Substitutions in a nanobody directed at Arabidopsis FKBP15-1

The target is the FKBP-type domain of the peptidyl-prolyl cis-trans isomerase FKBP15-1 from Arabidopsis thaliana.

Target sequence: GDKIKVHYRGKLTDGTVFDSSFERGDPIEFELGTGQVIPGWDQGLLGACVGEKRKLKIPSKLGYGDNGSPPKIPGGATLIFDTELVAVN

Starting nanobody, numbered sequentially along its chain: QVQLVETGGGLVQPGGSLRLSCAASGFTFRKYIMGWARQVPGKGLEWVSYIDLLDMAHYQSSVKGRFTISRDNAKSTVYLQMNSLKPEDTAVYYCARARYAGEDGETTAVFEYWGQGTQVTVSS

Backbone model:
Amino acid sequence: GDKIKVHYRGKLTDGTVFDSSFERGDPIEFELGTGQVIPGWDQGLLGACVGEKRKLKIPSKLGYGDNGSPPKIPGGATLIFDTELVAVN
Amino acid sequence: QVQLVETGGGLVQPGGSLRLSCAASGFTFRKYIMGWARQVPGKGLEWVSYIDLLDMAHYQSSVKGRFTISRDNAKSTVYLQMNSLKPEDTAVYYCARARYAGEDGETTAVFEYWGQGTQVTVSS
Repeated sequence: GDKIKVHYRGKLTDGTVFDSSFERGDPIEFELGTGQVIPGWDQGLLGACVGEKRKLKIPSKLGYGDNGSPPKIPGGATLIFDTELVAVN
Repeated sequence: QVQLVETGGGLVQPGGSLRLSCAASGFTFRKYIMGWARQVPGKGLEWVSYIDLLDMAHYQSSVKGRFTISRDNAKSTVYLQMNSLKPEDTAVYYCARARYAGEDGETTAVFEYWGQGTQVTVSS
């Protein structure tokens, strides 16, 4: 339930980057564990501390599923996120 | 209080286009998944599209390639561009706020707050 700010870089398993907040300089803010983000983020960021960097490898079942989010994310894709917890409220 | 107000519906000929808008208020828009569902005559409510915080968009198979969802966080507005409209697209279209859920071992969206709807009629 904590409100957190997170910088991220999202990649496919072949190394293709599909999104990144680092270049924008604007971390995303959401309430952890409430379904505002994919389940792999809600589970993978539990217990993170401010300044902590985590690499999340998210199977498609906890990401965007069999449908994906074309054109950036094909169906069934495993997602790799490099994350940095910027703030906890 | 959460408010979602749809506009842009109307009567259009087959093959035509419409753009629906949904103005949101009463919550921090950029933190939520936003989506569209529709009530087709003689059928139940079905989801159409949704877009998450990372601007990752999802589409029902029947509209994929014809409809495009987008959001403007500065204006707290979500849009649905509907192209190549068919008579079977006739429905009341509802804007919704959503969240992810991981039921049945698969990520799904649950639509929780709804607007009043806007009528789209595709007819010659």

Every complex described here is a model, and every binding outcome is computed from such models rather than measured.

1. What does T107E, in the nanobody's CDR3, do to the starting design? Result: Predicted affinity is lower. T107 rests against target P39 and hydrogen-bonds to the backbone of the target loop at K61 and G63. With glutamate, the model finds no reliable binding arrangement. A longer, charged side chain probably suits this close approach to the backbone poorly. The starting design remains the current lead.

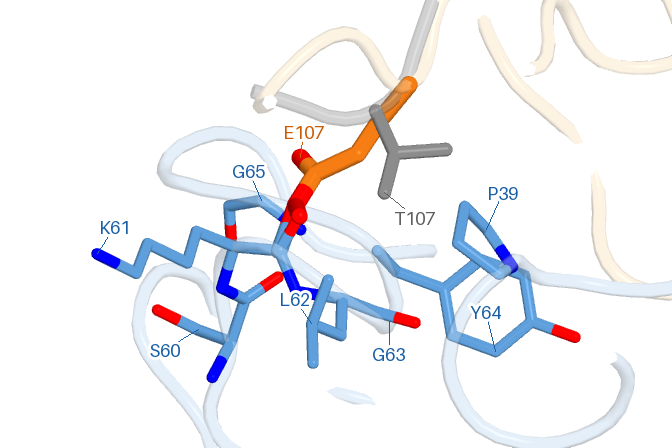
T107E beside target P39, K61 and G63, with the old side chain gray, the new one orange and target residues blue. Each close-up shows one of several predicted models, with close polar atoms joined by dashes; the discussion ignores those that don't recur across predictions.

2. Does exchanging one positive residue for another in CDR1, R30K, matter? Result: Predicted affinity is about the same. R30 forms a salt bridge with target E29, whereas lysine finds no lasting partner. Binder Y32 meanwhile settles against target Q36. The bridge may be worth little, or the new contact may offset its loss. R30 is retained.

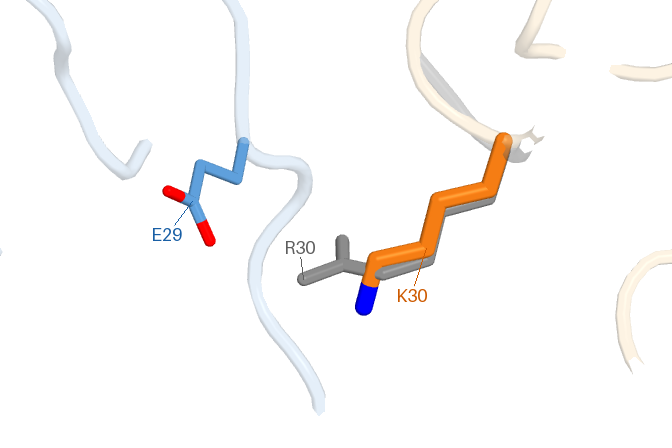
R30K shown with target E29.

3. How does the CDR2 substitution M56V fare? Result: It is predicted to diminish binding. M56 reaches among target F18, D19, Y64, S69, K72 and I73, and the valine variant cannot be placed with confidence. Both residues are hydrophobic, so methionine's length and flexibility are probably what let it fill this site. The current lead is unchanged.

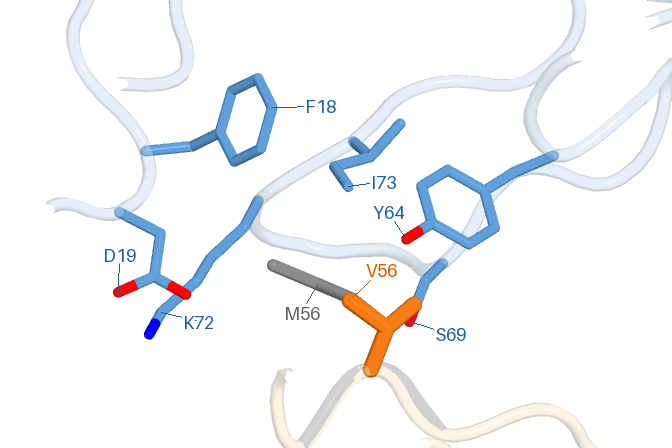
M56V among target F18, D19, Y64, S69, K72 and I73.

4. What follows from K31S in CDR1? Result: This variant is a better predicted binder. K31 makes a salt bridge with target E29 but also lies near the positive target K3. Serine instead hydrogen-bonds to the backbone of E29, while its own backbone bonds to target Q36. Binder Y32 gains packing and a hydrogen bond with Q36, and binder R30 shifts its salt bridge from E29 to target D26. Relief of charge repulsion and a closer polar fit plausibly both help. The variant becomes the current lead.

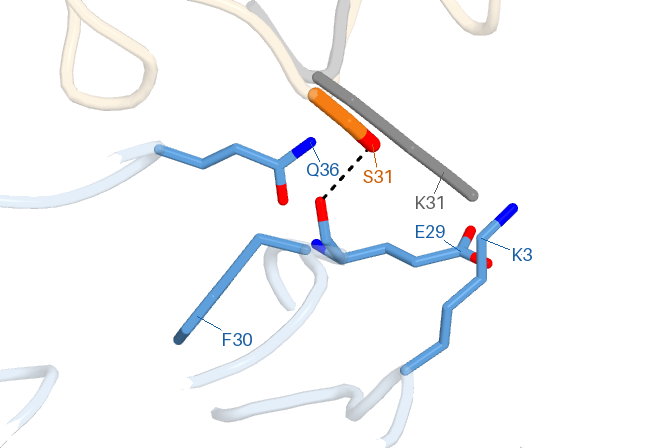
K31S with target K3, E29, F30 and Q36.

5. What happens when CDR1 takes T28D and S31L together? Result: The pair is expected to reduce affinity. T28 only grazes target K3, and aspartate makes no consistent contact. L31 lies against target E29 and keeps the backbone bond to target Q36, but lacks serine's bond to the E29 backbone. The salt bridge of binder R30 and the hydrogen bond of binder Y32 also disappear. Losing the hydroxyl is a plausible cause, though neither substitution is tested alone. Neither is kept.

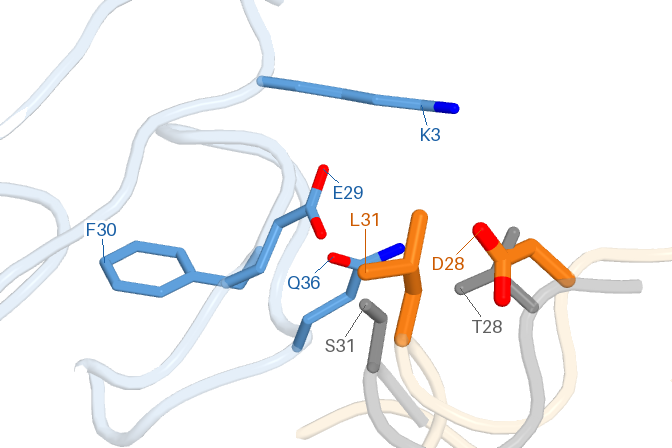
T28D and S31L near target K3, E29, F30 and Q36.

6. How does L53W in CDR2 combine with Y100N in CDR3? Result: Predicted affinity is far lower. L53 sits against target strand residues I28 and F30. Y100 covers target V37 and I38 and shares a backbone hydrogen bond with target G35. The variant yields no trustworthy complex. Tryptophan may crowd the strand and asparagine may leave a hydrophobic patch uncovered, but their effects cannot be separated. Both are discarded.

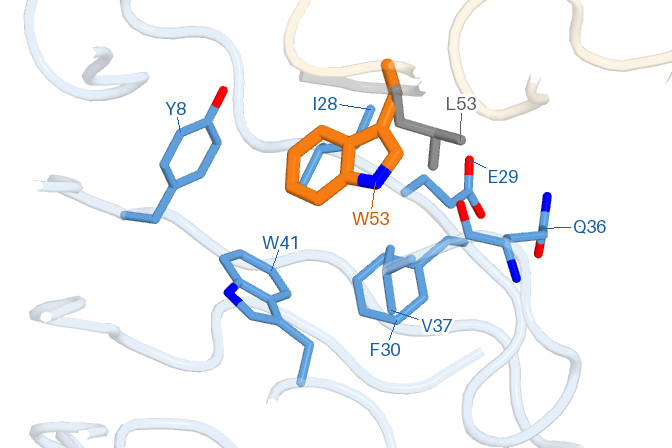
L53W with target Y8, I28, F30, V37 and W41.

7. What is the effect of Y32L in CDR1? Result: The variant is expected to be a weaker binder. Y32 both leans on target Q36 and hydrogen-bonds to it, while leucine hardly reaches it. Binder D52 also loses its packing against target Y64. A purely nonpolar side chain may be a poor partner for the glutamine amide. Y32 stays.

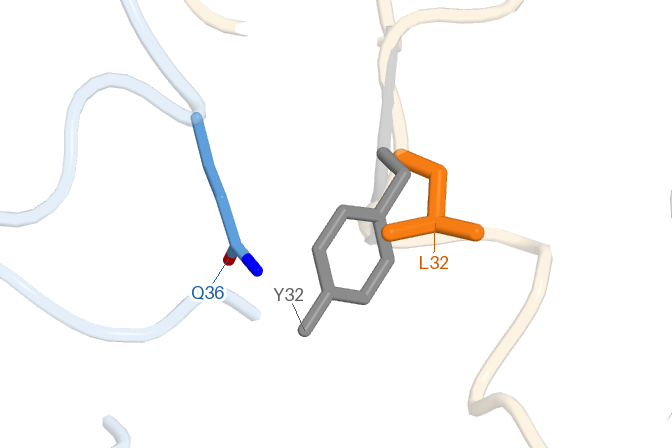
Y32L beside target Q36.

8. What comes of pairing S31G in CDR1 with T107V in CDR3? Result: Together they are predicted to diminish binding. Glycine gives up serine's hydrogen bonds to target E29 and Q36. Valine, similar to threonine in shape but without a hydroxyl, touches target P39 and L62 and loses the bonds to the target backbone at K61 and G63. Binder H58 also loses its bond to target G68. Lost hydrogen bonding at either site could be responsible, and the current lead stands.

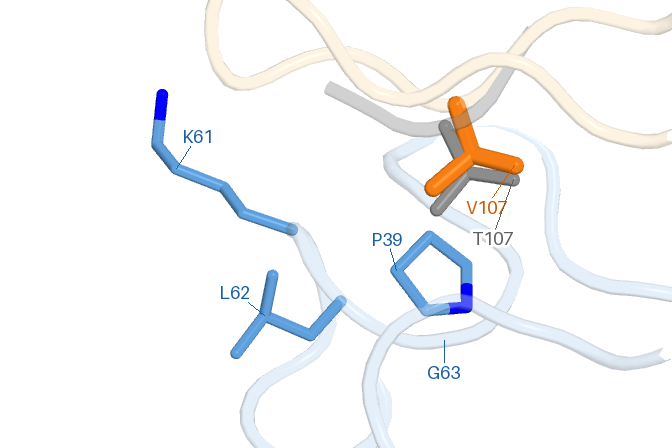
T107V with target P39, K61, L62 and G63.

9. How does Y100E in CDR3 compare with the current lead? Result: It is a much poorer predicted binder. No dependable complex emerges, so glutamate's contacts are unknown. Tyrosine's ring lies over target V37 and I38, and a carboxylate there would probably have to shed water without gaining a charged partner. Y100 is kept.

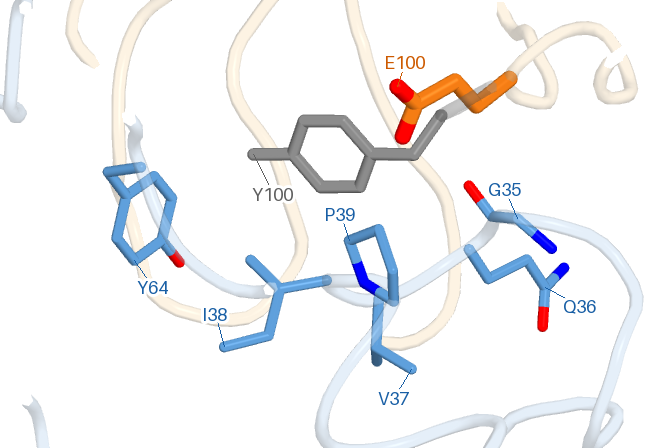
Y100E near target G35, V37, I38 and P39.

10. What do I33V in CDR1 and H58Q in CDR2 do together? Result: They are expected to enhance affinity greatly. Binder residue 33 only skims target G35 and Q36 in either form. H58 lies against target Y64 and S69 and bonds to the backbone of target G68, whereas glutamine hydrogen-bonds to the backbones of both Y64 and G68. Binder R30 also regains its salt bridge with target E29. The contacts suggest that a flexible amide suits this loop, although V33 may contribute too. Both substitutions enter the current lead.

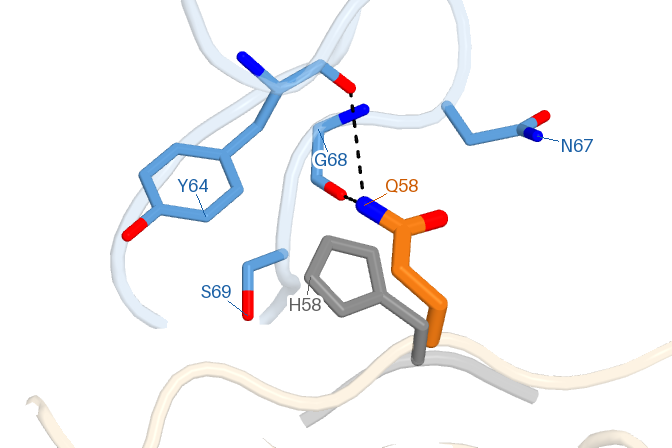
H58Q with target Y64, N67, G68 and S69.

11. What if CDR3 carries both Y100I and E106R? Result: Predicted affinity is much lower. Isoleucine keeps the backbone bond to target G35 and contacts target V37, I38 and P39. Binder residue 106 makes only glancing contact with target K61, before and after. Elsewhere, binder Q58 loses its bond to target Y64, and binder T107 loses its backbone pairing with K61. Removing the ring may unsettle these contacts, and arginine near a lysine may add repulsion. Neither substitution is adopted.

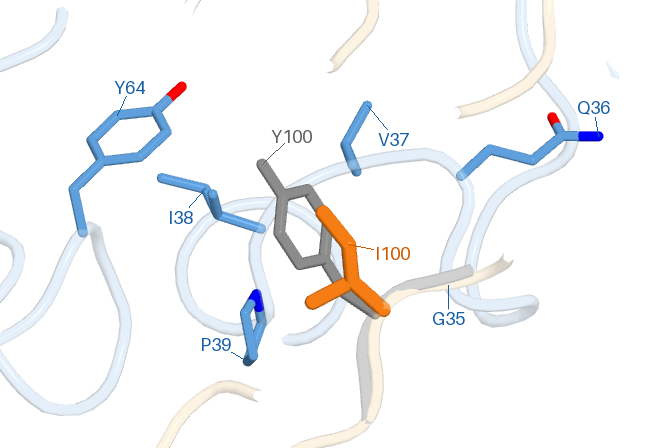
Y100I with target G35, V37, I38, P39 and Y64.

12. How do the neighboring CDR1 substitutions Y32N and V33T fare? Result: Expected affinity is essentially unchanged. Asparagine gives up tyrosine's hydrogen bond and close fit with target Q36, and threonine, like valine, stays at the fringe of the interface. The contacts do not explain why this loss is tolerated when Y32L is not. The current lead keeps Y32 and V33.

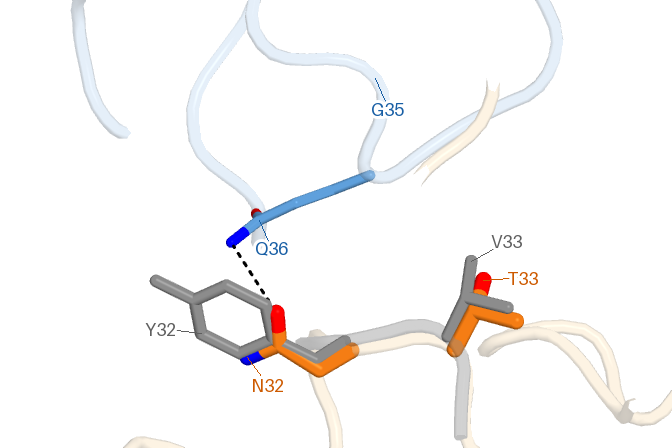
Y32N and V33T beside target G35 and Q36.

13. What does L54Q do in CDR2? Result: It is predicted to diminish binding sharply. L54 nestles against the aromatic rings of target Y8 and F81, both on strands, and the glutamine variant has no convincing docked arrangement. The likely reason is that this hydrophobic pocket offers too little to repay the burial of a polar amide. L54 remains.

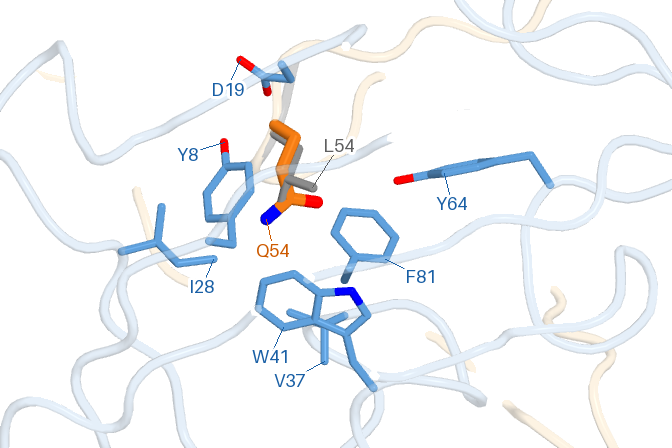
L54Q, with the variant overlaid on the earlier design's pose, among target Y8, I28, V37, W41 and F81.

14. What is the outcome of R30P in CDR1 with E106V in CDR3? Result: The variant is a poorer predicted binder. Proline loses the salt bridge to target E29, and valine, like glutamate, scarcely meets target K61. Since R30K loses that bridge with no evident cost, the explanation may lie in proline's constraint on the CDR1 backbone, or in the removal of a negative charge near K61. The pair is set aside.

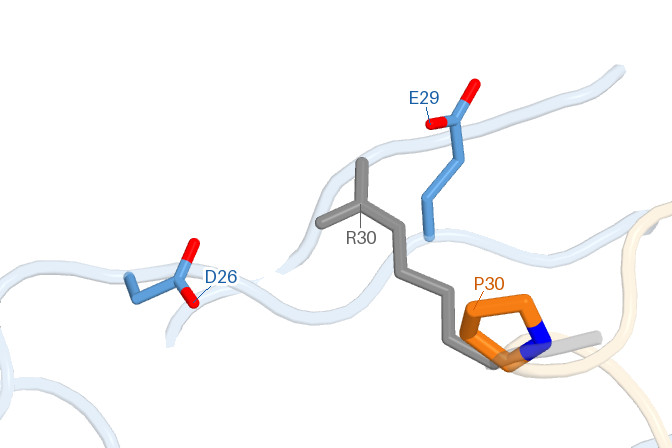
R30P with target D26 and E29.

15. How does the design respond to T107W in CDR3? Result: The substitution is expected to reduce affinity. Tryptophan lies against target P39 and L62 but makes none of threonine's hydrogen bonds to target K61 and G63. Extra hydrophobic surface at this position apparently cannot replace bonding to the loop backbone. T107 is retained.

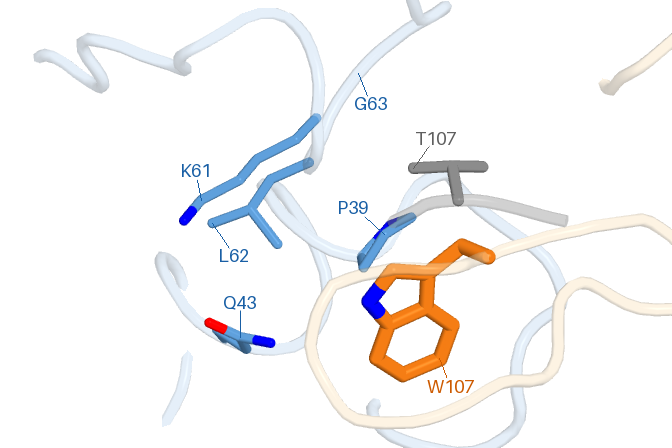
T107W near target P39, Q43, K61, L62 and G63.

16. What happens with Y100R in CDR3? Result: This variant is expected to be a far weaker binder. Arginine preserves the backbone bond to target G35 and contact with target I38, but trades target V37 for Y64. Binder V33 and L53 gain contacts with target Q36, while binder Y32 and Q58 lose hydrogen bonds to Q36 and Y64, respectively, and binder T107 comes away from target P39. As with Y100I, the backbone bond survives, which suggests that the uncharged aromatic side chain itself matters. The current lead is unchanged.

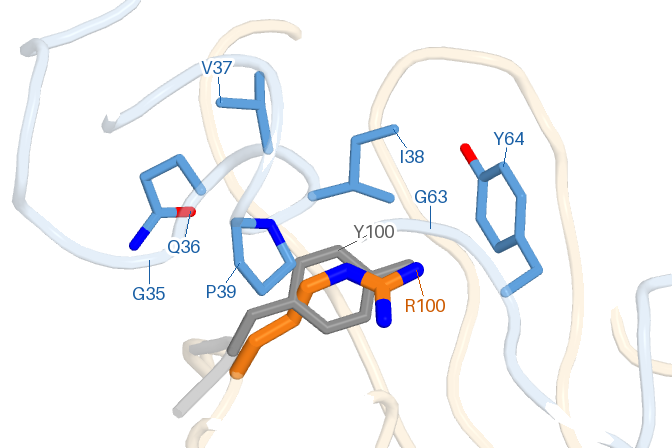
Y100R with target G35, V37, I38, P39 and Y64.

17. What results from the CDR2 reversion Q58H together with T107Q in CDR3? Result: Predicted affinity is lower. Histidine touches target Y64 but lacks glutamine's bonds to the target backbone at Y64 and G68. Q107 still bonds to target G63, yet loses its hold on target P39 and K61, perhaps because it is too long for threonine's place. Either change could account for the decline, and neither is carried forward.

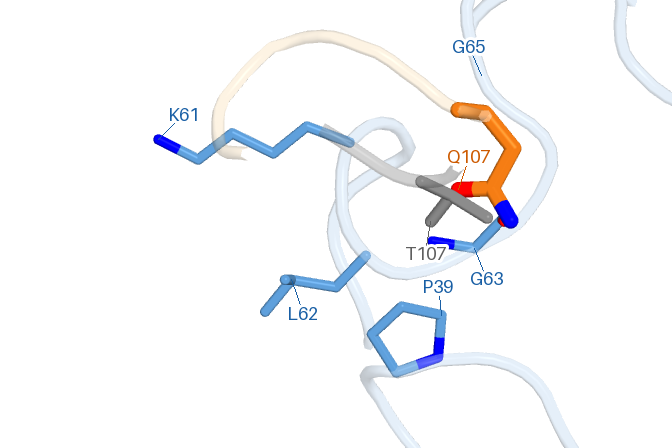
T107Q beside target P39, K61, G63 and G65.

18. How do L53M in CDR2 and G102I in CDR3 perform together? Result: The pair is predicted to boost binding. In the current lead L53 rests on target F30, while methionine also reaches target I28 and V37. G102 has no stable contact, whereas isoleucine fits against target P39 and L62. Binder Y32 loses its hydrogen bond to target Q36, a loss that the added hydrophobic contact seems to outweigh. The gain cannot be assigned to one substitution, and both join the current lead.

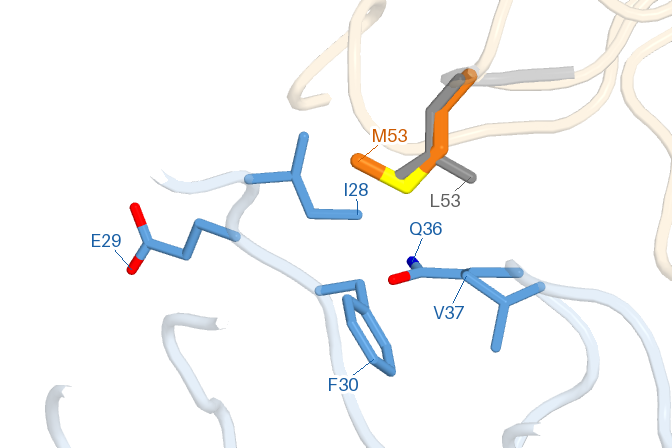
L53M with target I28, F30 and V37.

19. What is the effect of R99Y and T107V, both in CDR3? Result: The variant is a poorer predicted binder. Tyrosine lies against target G35 just as arginine does. Valine again contacts target P39 and L62 while giving up the hydrogen bonds to target K61 and G63. Binder I102 also loses contact with L62, and binder E106 with K61. The other variants at position 107 point toward the missing threonine, though R99Y may share the cost. Neither is kept.

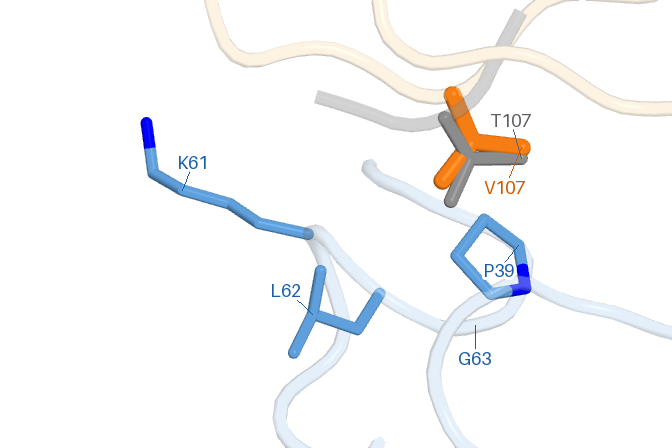
T107V near target P39, K61, L62 and G63.

The best design overall is variant 18, which carries K31S, I33V, L53M, H58Q and G102I. Its interface is modeled with confidence, and its predicted affinity is far higher than that of the starting design.

Final sequence: QVQLVETGGGLVQPGGSLRLSCAASGFTFRSYVMGWARQVPGKGLEWVSYIDMLDMAQYQSSVKGRFTISRDNAKSTVYLQMNSLKPEDTAVYYCARARYAIEDGETTAVFEYWGQGTQVTVSS

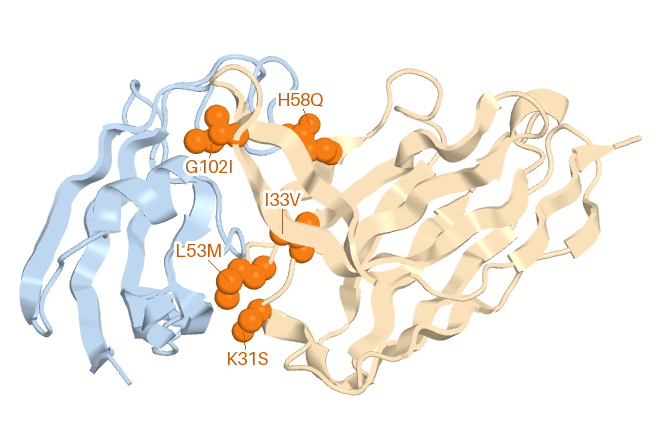
The whole final complex, with the target pale blue, the binder pale orange and side chains that differ from the start as orange spheres.

Against this target, the predictions favor a hydrophobic center supplied by CDR2 and CDR3. Binder position 54 suits a nonpolar residue such as leucine near target Y8, and position 56 suits a long, flexible methionine among target F18, Y64 and I73. Binder position 100 favors tyrosine over the target loop from G35 to P39, and every variant replacing it has much lower predicted affinity. Binder M53 and I102, favored as a pair, extend the nonpolar contact across target I28, F30, V37, P39 and L62.

Around that center, the predictions favor neutral polar residues that hydrogen-bond to the target's backbone: binder S31 to target E29, binder T107 to target K61 and G63, and binder Q58, introduced together with V33, to target Y64 and G68. Binder D52 and A57 also bond to target Y64 and S69, respectively, but no variant tests them. Binder positions 30, 32 and 33 accept some polar replacements with little predicted change.

The models argue against charge at binder position 100, a polar amide at 54, a short branched residue at 56, lysine at 31 near target K3, leucine at 32, and trading the hydrogen bonds of T107 for bulk or charge.